The target is a TIR domain-containing protein from Rotaria.

Target sequence: MLQQQQQKHVMLSYEWQVQKLVLSIYDYLVEKQVPVWMDIKAGIPSDNLYEGIAEAVENSSCFVCFMTPDYQESDFCKQELQYAKQCNIPIIPLKLEENWSPTSWLGNEL

Starting minibinder: ESEEERRRRIEEMAERIYERGVEKARREGLSAEEIRSLIASVYRRVVEENGLSVEEQLELLLVLIEIMANN

In silico complex, binder last:
Amino acid sequence: MLQQQQQKHVMLSYEWQVQKLVLSIYDYLVEKQVPVWMDIKAGIPSDNLYEGIAEAVENSSCFVCFMTPDYQESDFCKQELQYAKQCNIPIIPLKLEENWSPTSWLGNEL
Amino acid sequence: ESEEERRRRIEEMAERIYERGVEKARREGLSAEEIRSLIASVYRRVVEENGLSVEEQLELLLVLIEIMANN
């Protein structure tokens, strides 16, 4: 029997325009009893937003990034992903648009 | 291809990705963190090499995460 002393979560990183899709994935993972983190579910106070997100990244077993052009243009998403890379968190890229490919900082991550 | 055939194909992909990671971990003594990173990179390659649609990428990811959560 595998027992983790500290349950790390799957972190869902996304730009708000695809939030409905990400929420449906969150609900699925909760139903399957997979530890999962999503910012709107975490209850982070607005005055501690950056600290709460950094803590979520540090406690991640993997970091799922929902890649869209809007994700690539978001400074918040960029900071989250770059911190996840600094923490050596496994990154799972999910390309949500078939006729688009990440470039710039997001393409370099891949 | 029917929806059932597509779902089985995706499930087989997920199982292969996971098995590839476990085999390499056993062979090289990888940590749990290294195994997860390897599985993530194999997932990315499978998506690119097979030109998976958005729906296929999502299905593959969900099945793979479930497998990883169950060991």

All structures and binding outcomes here are computed, not measured.

The first variant changes binder Leu62 to His and Glu66 to Met, both in helix 3. Both original residues touch the target's Tyr28, Glu66 through a hydrogen bond, and Glu66 also forms a salt bridge with target Lys32. Computed binding goes down, so the starting design remains the template. The variant cannot be placed reliably on the target. Losing either the hydrophobic contact or the polar pairing could be responsible.

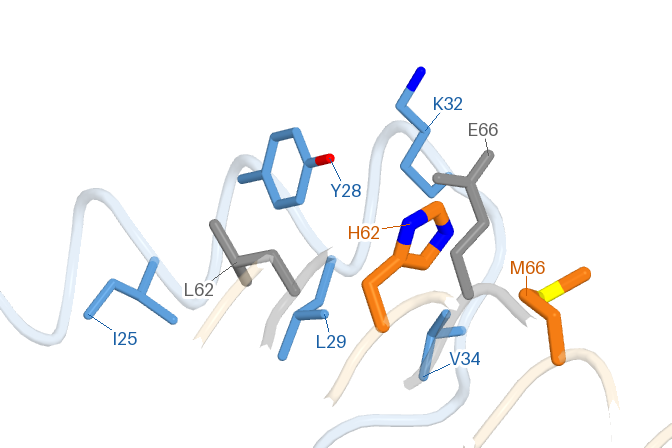
Leu62 to His and Glu66 to Met near target Tyr28 and Lys32, with old side chains gray, new ones orange and target residues blue. Each close-up shows one of several predicted models, with close polar atoms joined by dashes; the discussion ignores those that don't recur across predictions.

Next is Arg36 to Ala in helix 2, where the arginine lies against target Ser61 and Pro90. The prediction hardly moves, and the template stays. Alanine still reaches Pro90, suggesting the long side chain is dispensable. Elsewhere, binder Ala69 meets target Val34, and binder Gln57 loses a backbone hydrogen bond.

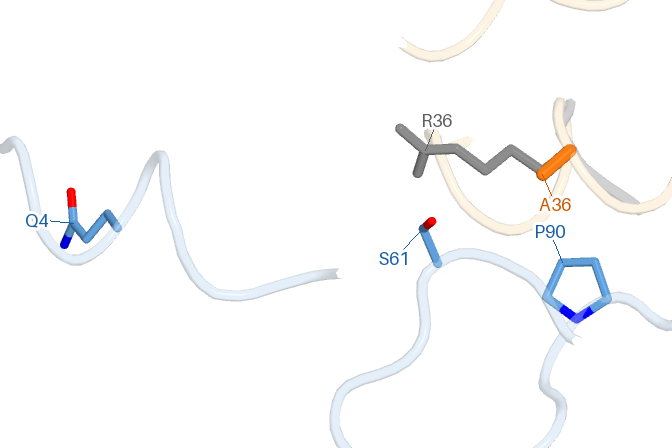
Arg36 to Ala beside target Ser61 and Pro90.

Binder Leu58, which rests on target Leu94 from helix 3, goes to Phe. This variant is expected to be a weaker binder and is dropped. Its placement is too uncertain to read contacts from, though a rigid ring may be too bulky here.

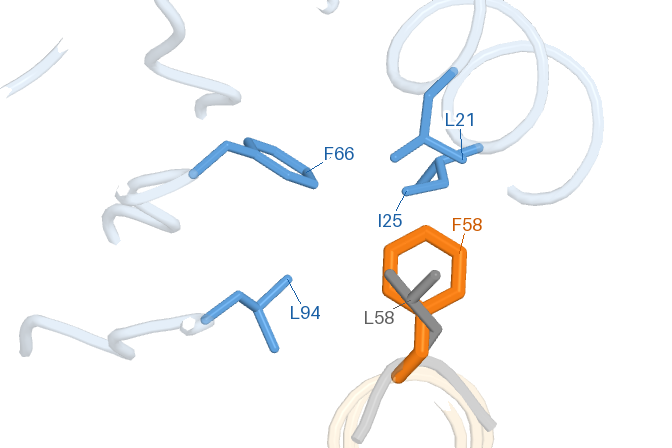
Leu58 to Phe among target Leu21, Ile25 and Leu94.

Glu48 to Lys reverses a charge in binder helix 2, at a position with no lasting target contact. The calculation favors it, and it becomes the template. Lys48 makes no steady contact either, and binder Arg36 slips off target Pro90, so the contacts don't explain the gain.

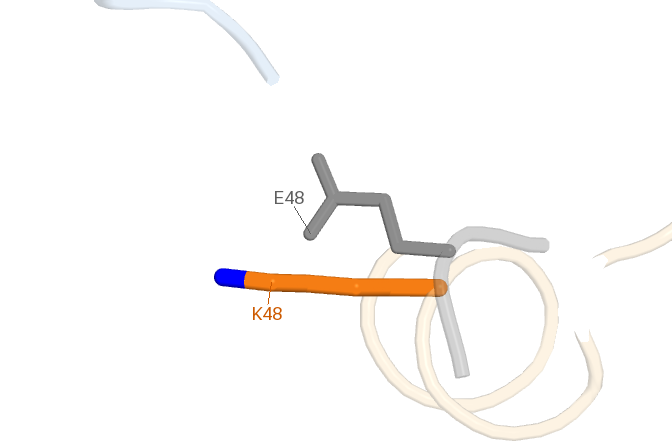
Glu48 to Lys, with no target residue close enough to draw.

Binder Glu66, the partner of target Tyr28 and Lys32, now goes to Arg. It comes out behind in the prediction and is set aside. Arginine still lies along Lys32, but the hydrogen bond and salt bridge are gone. A positive group probably suits this lysine's neighborhood less well than a carboxylate.

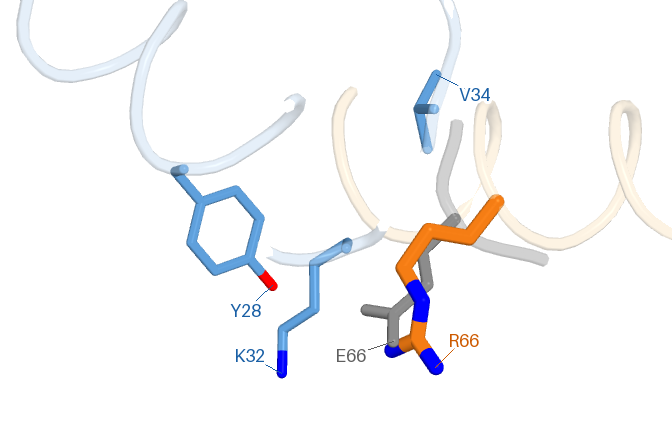
Glu66 to Arg next to target Tyr28 and Lys32.

Gln57 to Met alters a helix 3 residue that only grazes target Leu94 and Lys95 in this template. Computed binding is about level, so nothing is carried forward. Methionine settles against Lys95, but hydrogen bonds from binder Arg36 to target Ser61 and binder Glu66 to target Tyr28 disappear, perhaps canceling the benefit.

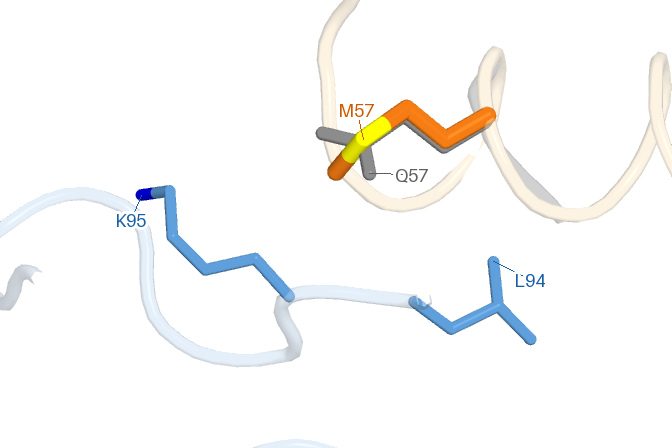
Gln57 to Met by target Leu94 and Lys95.

In binder helix 2, Glu33 just brushes target Pro90, and the substitution is Glu33 to Gln. This one comes out ahead in the prediction and joins Lys48 in the template. Gln33 sits properly against Pro90, binder Arg36 regains that proline, and binder Arg44 touches target Glu109. A neutral amide may be easier to tuck against this loop than a carboxylate, which is costly to strip of water.

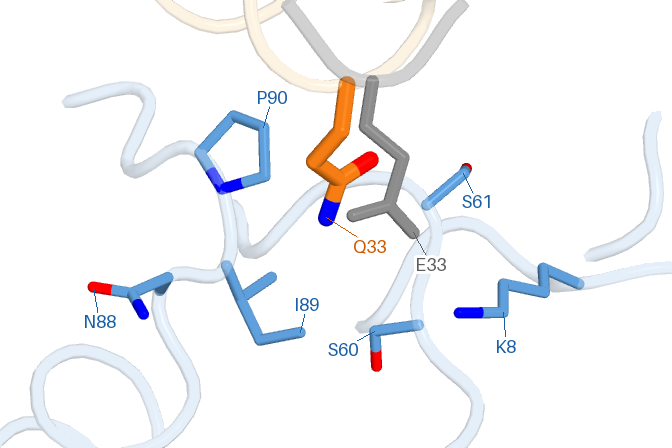
Glu33 to Gln at the target loop bearing Asn88, Ile89 and Pro90.

Gln57 to Met is tried on the updated template, where the glutamine still skims target Leu94 and Lys95. Here the calculation disfavors it, and Gln57 stays. Methionine gets no closer than glutamine did, while binder Arg44 and Val54 lose touch with target Glu109 and Glu97, respectively. Its effect seems to depend on the surroundings.

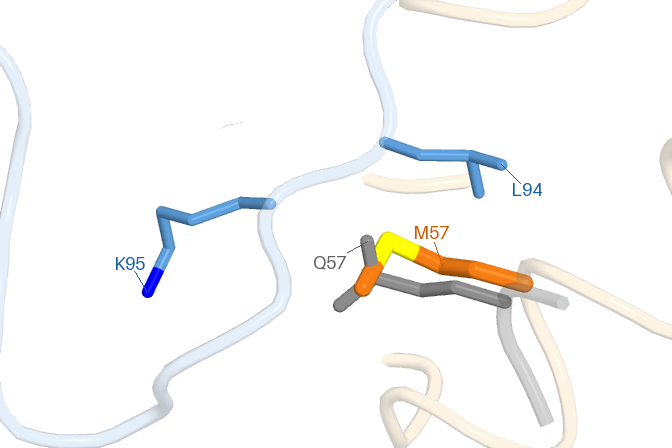
Gln57 to Met, again beside target Leu94 and Lys95.

Binder Leu58, now contacting target Ile25 and Leu94, changes to Tyr. Computed binding goes down sharply, and the variant is discarded. Tyrosine keeps Ile25 but loses Leu94. Taken with the Phe result, this suggests the hydrophobic patch has little room for an aromatic ring.

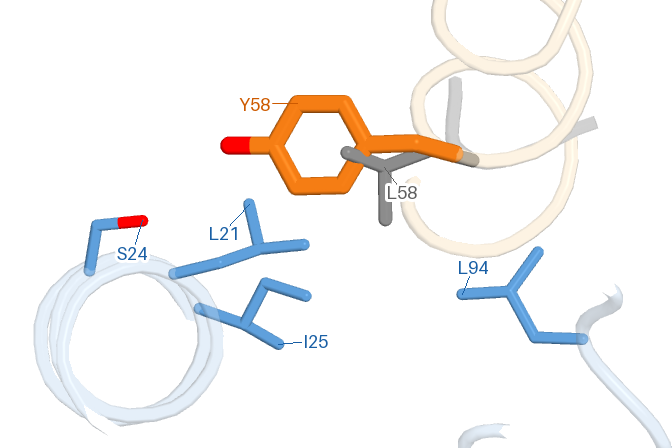
Leu58 to Tyr near target Leu21, Ile25 and Leu94.

Tyr43 to Phe removes a hydroxyl from a helix 2 residue lying on target Ile92. The variant is expected to be a stronger binder and takes over as the template. Phe43 covers both Ile92 and Leu94, and binder Ile65 picks up target Val34, although binder Val54 leaves target Glu97. A wholly nonpolar ring likely fits this greasy strand better.

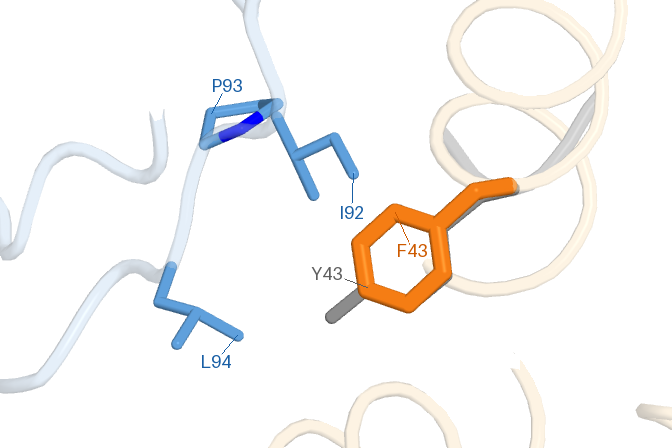
Tyr43 to Phe over target Ile92, Pro93 and Leu94.

Glu12 to Arg falls in binder helix 1, with no steady target contact. Predicted binding is essentially unchanged, and Glu12 is retained. Arginine finds no partner either, so adding positive charge does not appear to help everywhere.

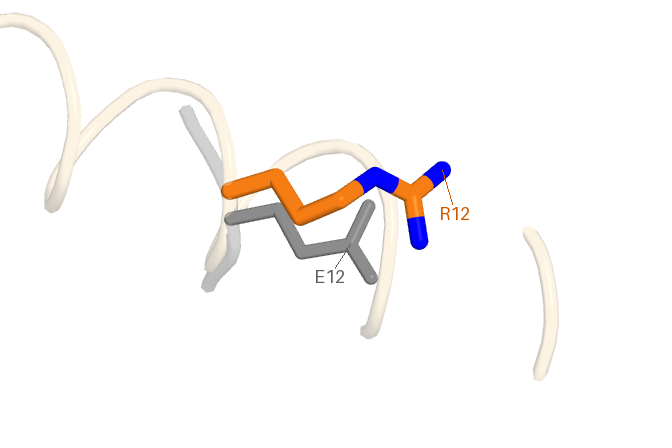
Glu12 to Arg, with no target residue nearby to show.

Near the start of binder helix 3, Val54 touches target Leu96. Changing Val54 to Trp lowers computed binding, leaving the template as it is. Tryptophan keeps Leu96 and reaches target Leu21, but binder Gln33 comes off target Pro90. The large ring may shift the binder enough to loosen the other end of the interface.

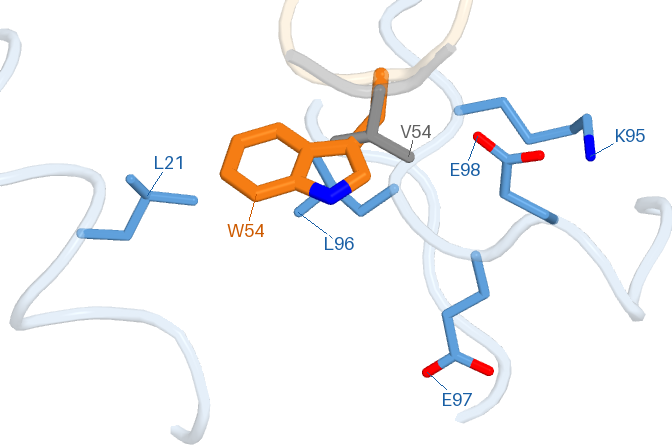
Val54 to Trp near target Leu21 and Leu96.

Binder Gln33, which contacts target Pro90 and hydrogen bonds to the Asn88 backbone, goes to Arg. The calculation shows no real preference, so Gln33 remains. Arginine touches Asn88 and Pro90 and bonds to the Cys87 backbone, but it also approaches target Lys8. Repulsion between those like charges may offset the new contacts.

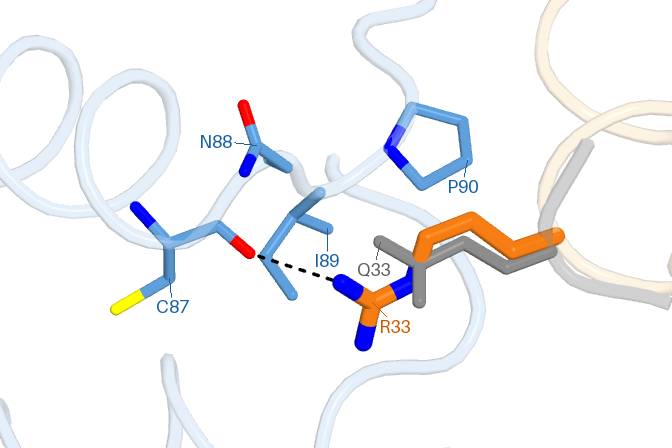
Gln33 to Arg beside target Cys87, Asn88 and Pro90.

Leu61 to Tyr enlarges a helix 3 residue nestled against target Val64, Ile92 and Leu94. It comes out far behind in the prediction and is not kept. Tyrosine holds the same partners, and binder Val54 and Leu58 even add contacts, but binder Arg44 loses its salt bridge to target Glu109. A bulky, polar-tipped ring plausibly wedges the surfaces out of their preferred fit.

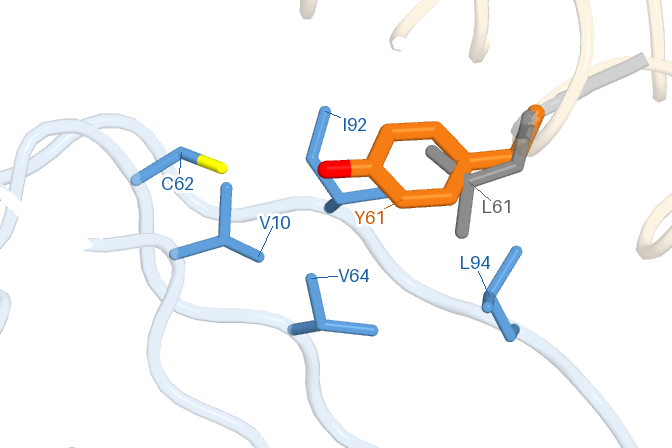
Leu61 to Tyr against target Val64, Ile92 and Leu94.

Another variant pairs Arg44 to Ser with Gln57 to Val. Binder Arg44, in helix 2, hydrogen bonds to the backbone of target Ile91 and Glu109, forms a salt bridge with Glu109, and lies against Pro93 and Leu110. Binder Gln57 bonds to the target's Lys95 backbone. The pair is strongly disfavored by the calculation and is dropped. Ser44 only grazes Pro93, Val57 only grazes Leu94, and binder Ile65 leaves target Val34. Losing the arginine's network is a likely cause, but neither substitution is tested alone.

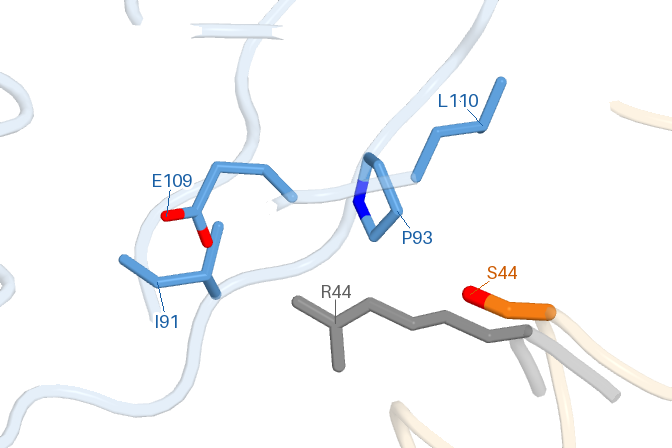
Arg44 to Ser near target Ile91, Pro93, Glu109 and Leu110.

Leu58 to Ile reshapes a binder side chain that, in this template, makes only light contact with target Leu21, Ile25 and Leu94. Computed binding goes up, and Ile58 enters the template. It sits firmly against Leu21 and Ile25. Branching nearer the backbone seems to fill this spot without the bulk of Phe or Tyr.

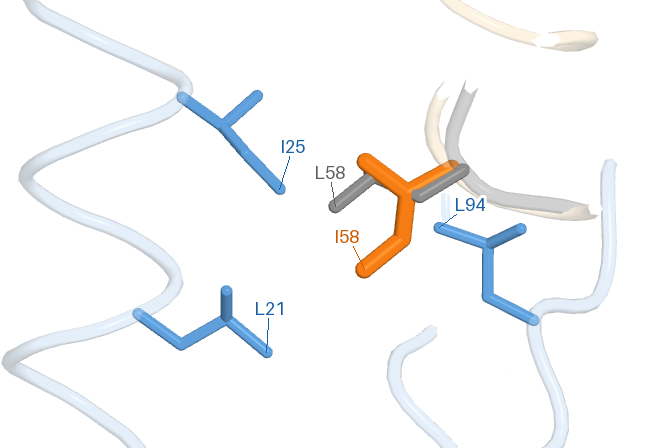
Leu58 to Ile among target Leu21, Ile25 and Leu94.

Gln57 to Met is now combined with Leu61 to Ala. Binder Gln57 bonds to the target's Lys95 backbone, while binder Leu61 contacts target Val64, Ile92 and Leu94. The combination comes out ahead in the prediction, and both are carried forward. Met57 lies on Leu94 and Lys95, and Ala61 makes only faint contact. Binder Phe43, Val54 and Leu62 gain target Pro93, Glu98 and Ile25, respectively, while binder Ile58 loses Leu21 and Ile25 and binder Ile65 loses Val34.

A smaller residue at 61 may let the helix settle differently. Met57 alone did not help earlier templates, but Ala61 is never tried alone, so the credit belongs to the pair.

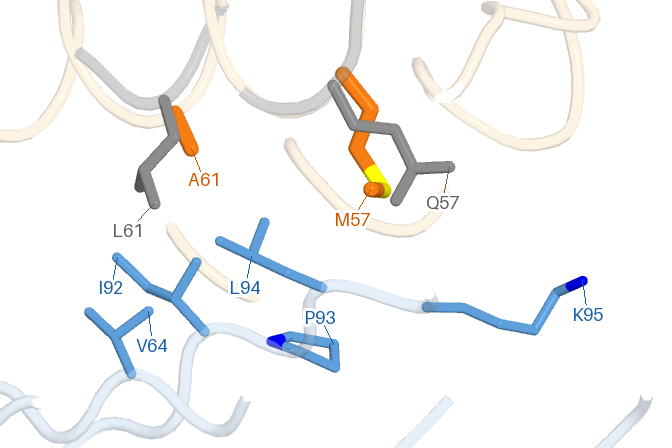
Gln57 to Met and Leu61 to Ala along target Ile92, Leu94 and Lys95.

Ser53 to Val changes a binder loop residue that lightly touches target Glu98. Computed binding stays about the same, and Ser53 is left in place. Valine is just as peripheral, so it probably buries little extra surface.

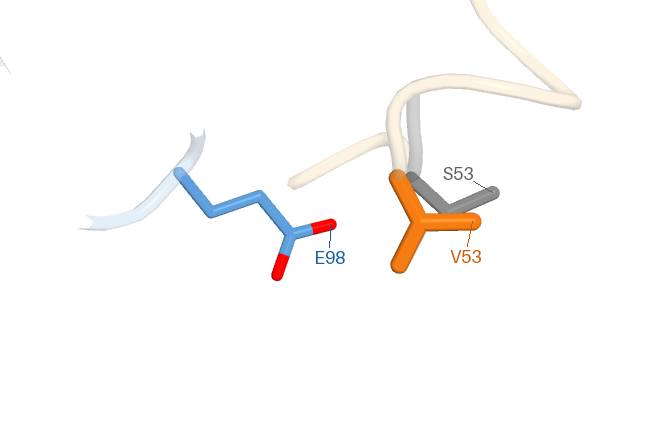
Ser53 to Val beside target Glu98.

The best design overall carries Glu33 to Gln, Tyr43 to Phe, Glu48 to Lys, Gln57 to Met, Leu58 to Ile and Leu61 to Ala. It is expected to be a much stronger binder than the starting design, and its interface is modelled with confidence.

Final sequence: ESEEERRRRIEEMAERIYERGVEKARREGLSAQEIRSLIASVFRRVVKENGLSVEEMIELALVLIEIMANN

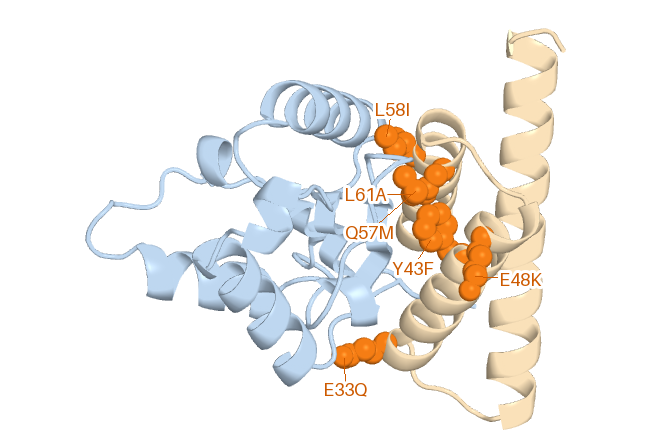
The final complex, with the target pale blue, the binder pale orange and side chains that differ from the start as orange spheres.

For this target, the predictions favor a snug hydrophobic center. Binder Phe43 and Met57 cover the target strand from Ile92 to Lys95, with methionine favored only alongside a small Ala61. Binder Leu62 meets target Ile25, Tyr28 and Leu29, while binder Val54, Ile65 and Ala69 supply modest nonpolar contacts to target Leu96, Val10 and Val34, respectively. Binder position 58 does best with a compact aliphatic residue, although its contacts fade in the final model.

Around that center, the predictions favor matched polar groups: binder Arg44 for target Glu109 and the nearby backbone, an acid at binder 66 for target Tyr28 and Lys32, and Gln rather than Glu at binder 33 for the Cys87 to Pro90 loop, where Arg does about as well. Binder Lys48 is favored without a clear structural reason. The calculation disfavors large aromatics at binder positions 54, 58 and 61, a positive charge at 66, and the variant that strips away Arg44 and Gln57 together.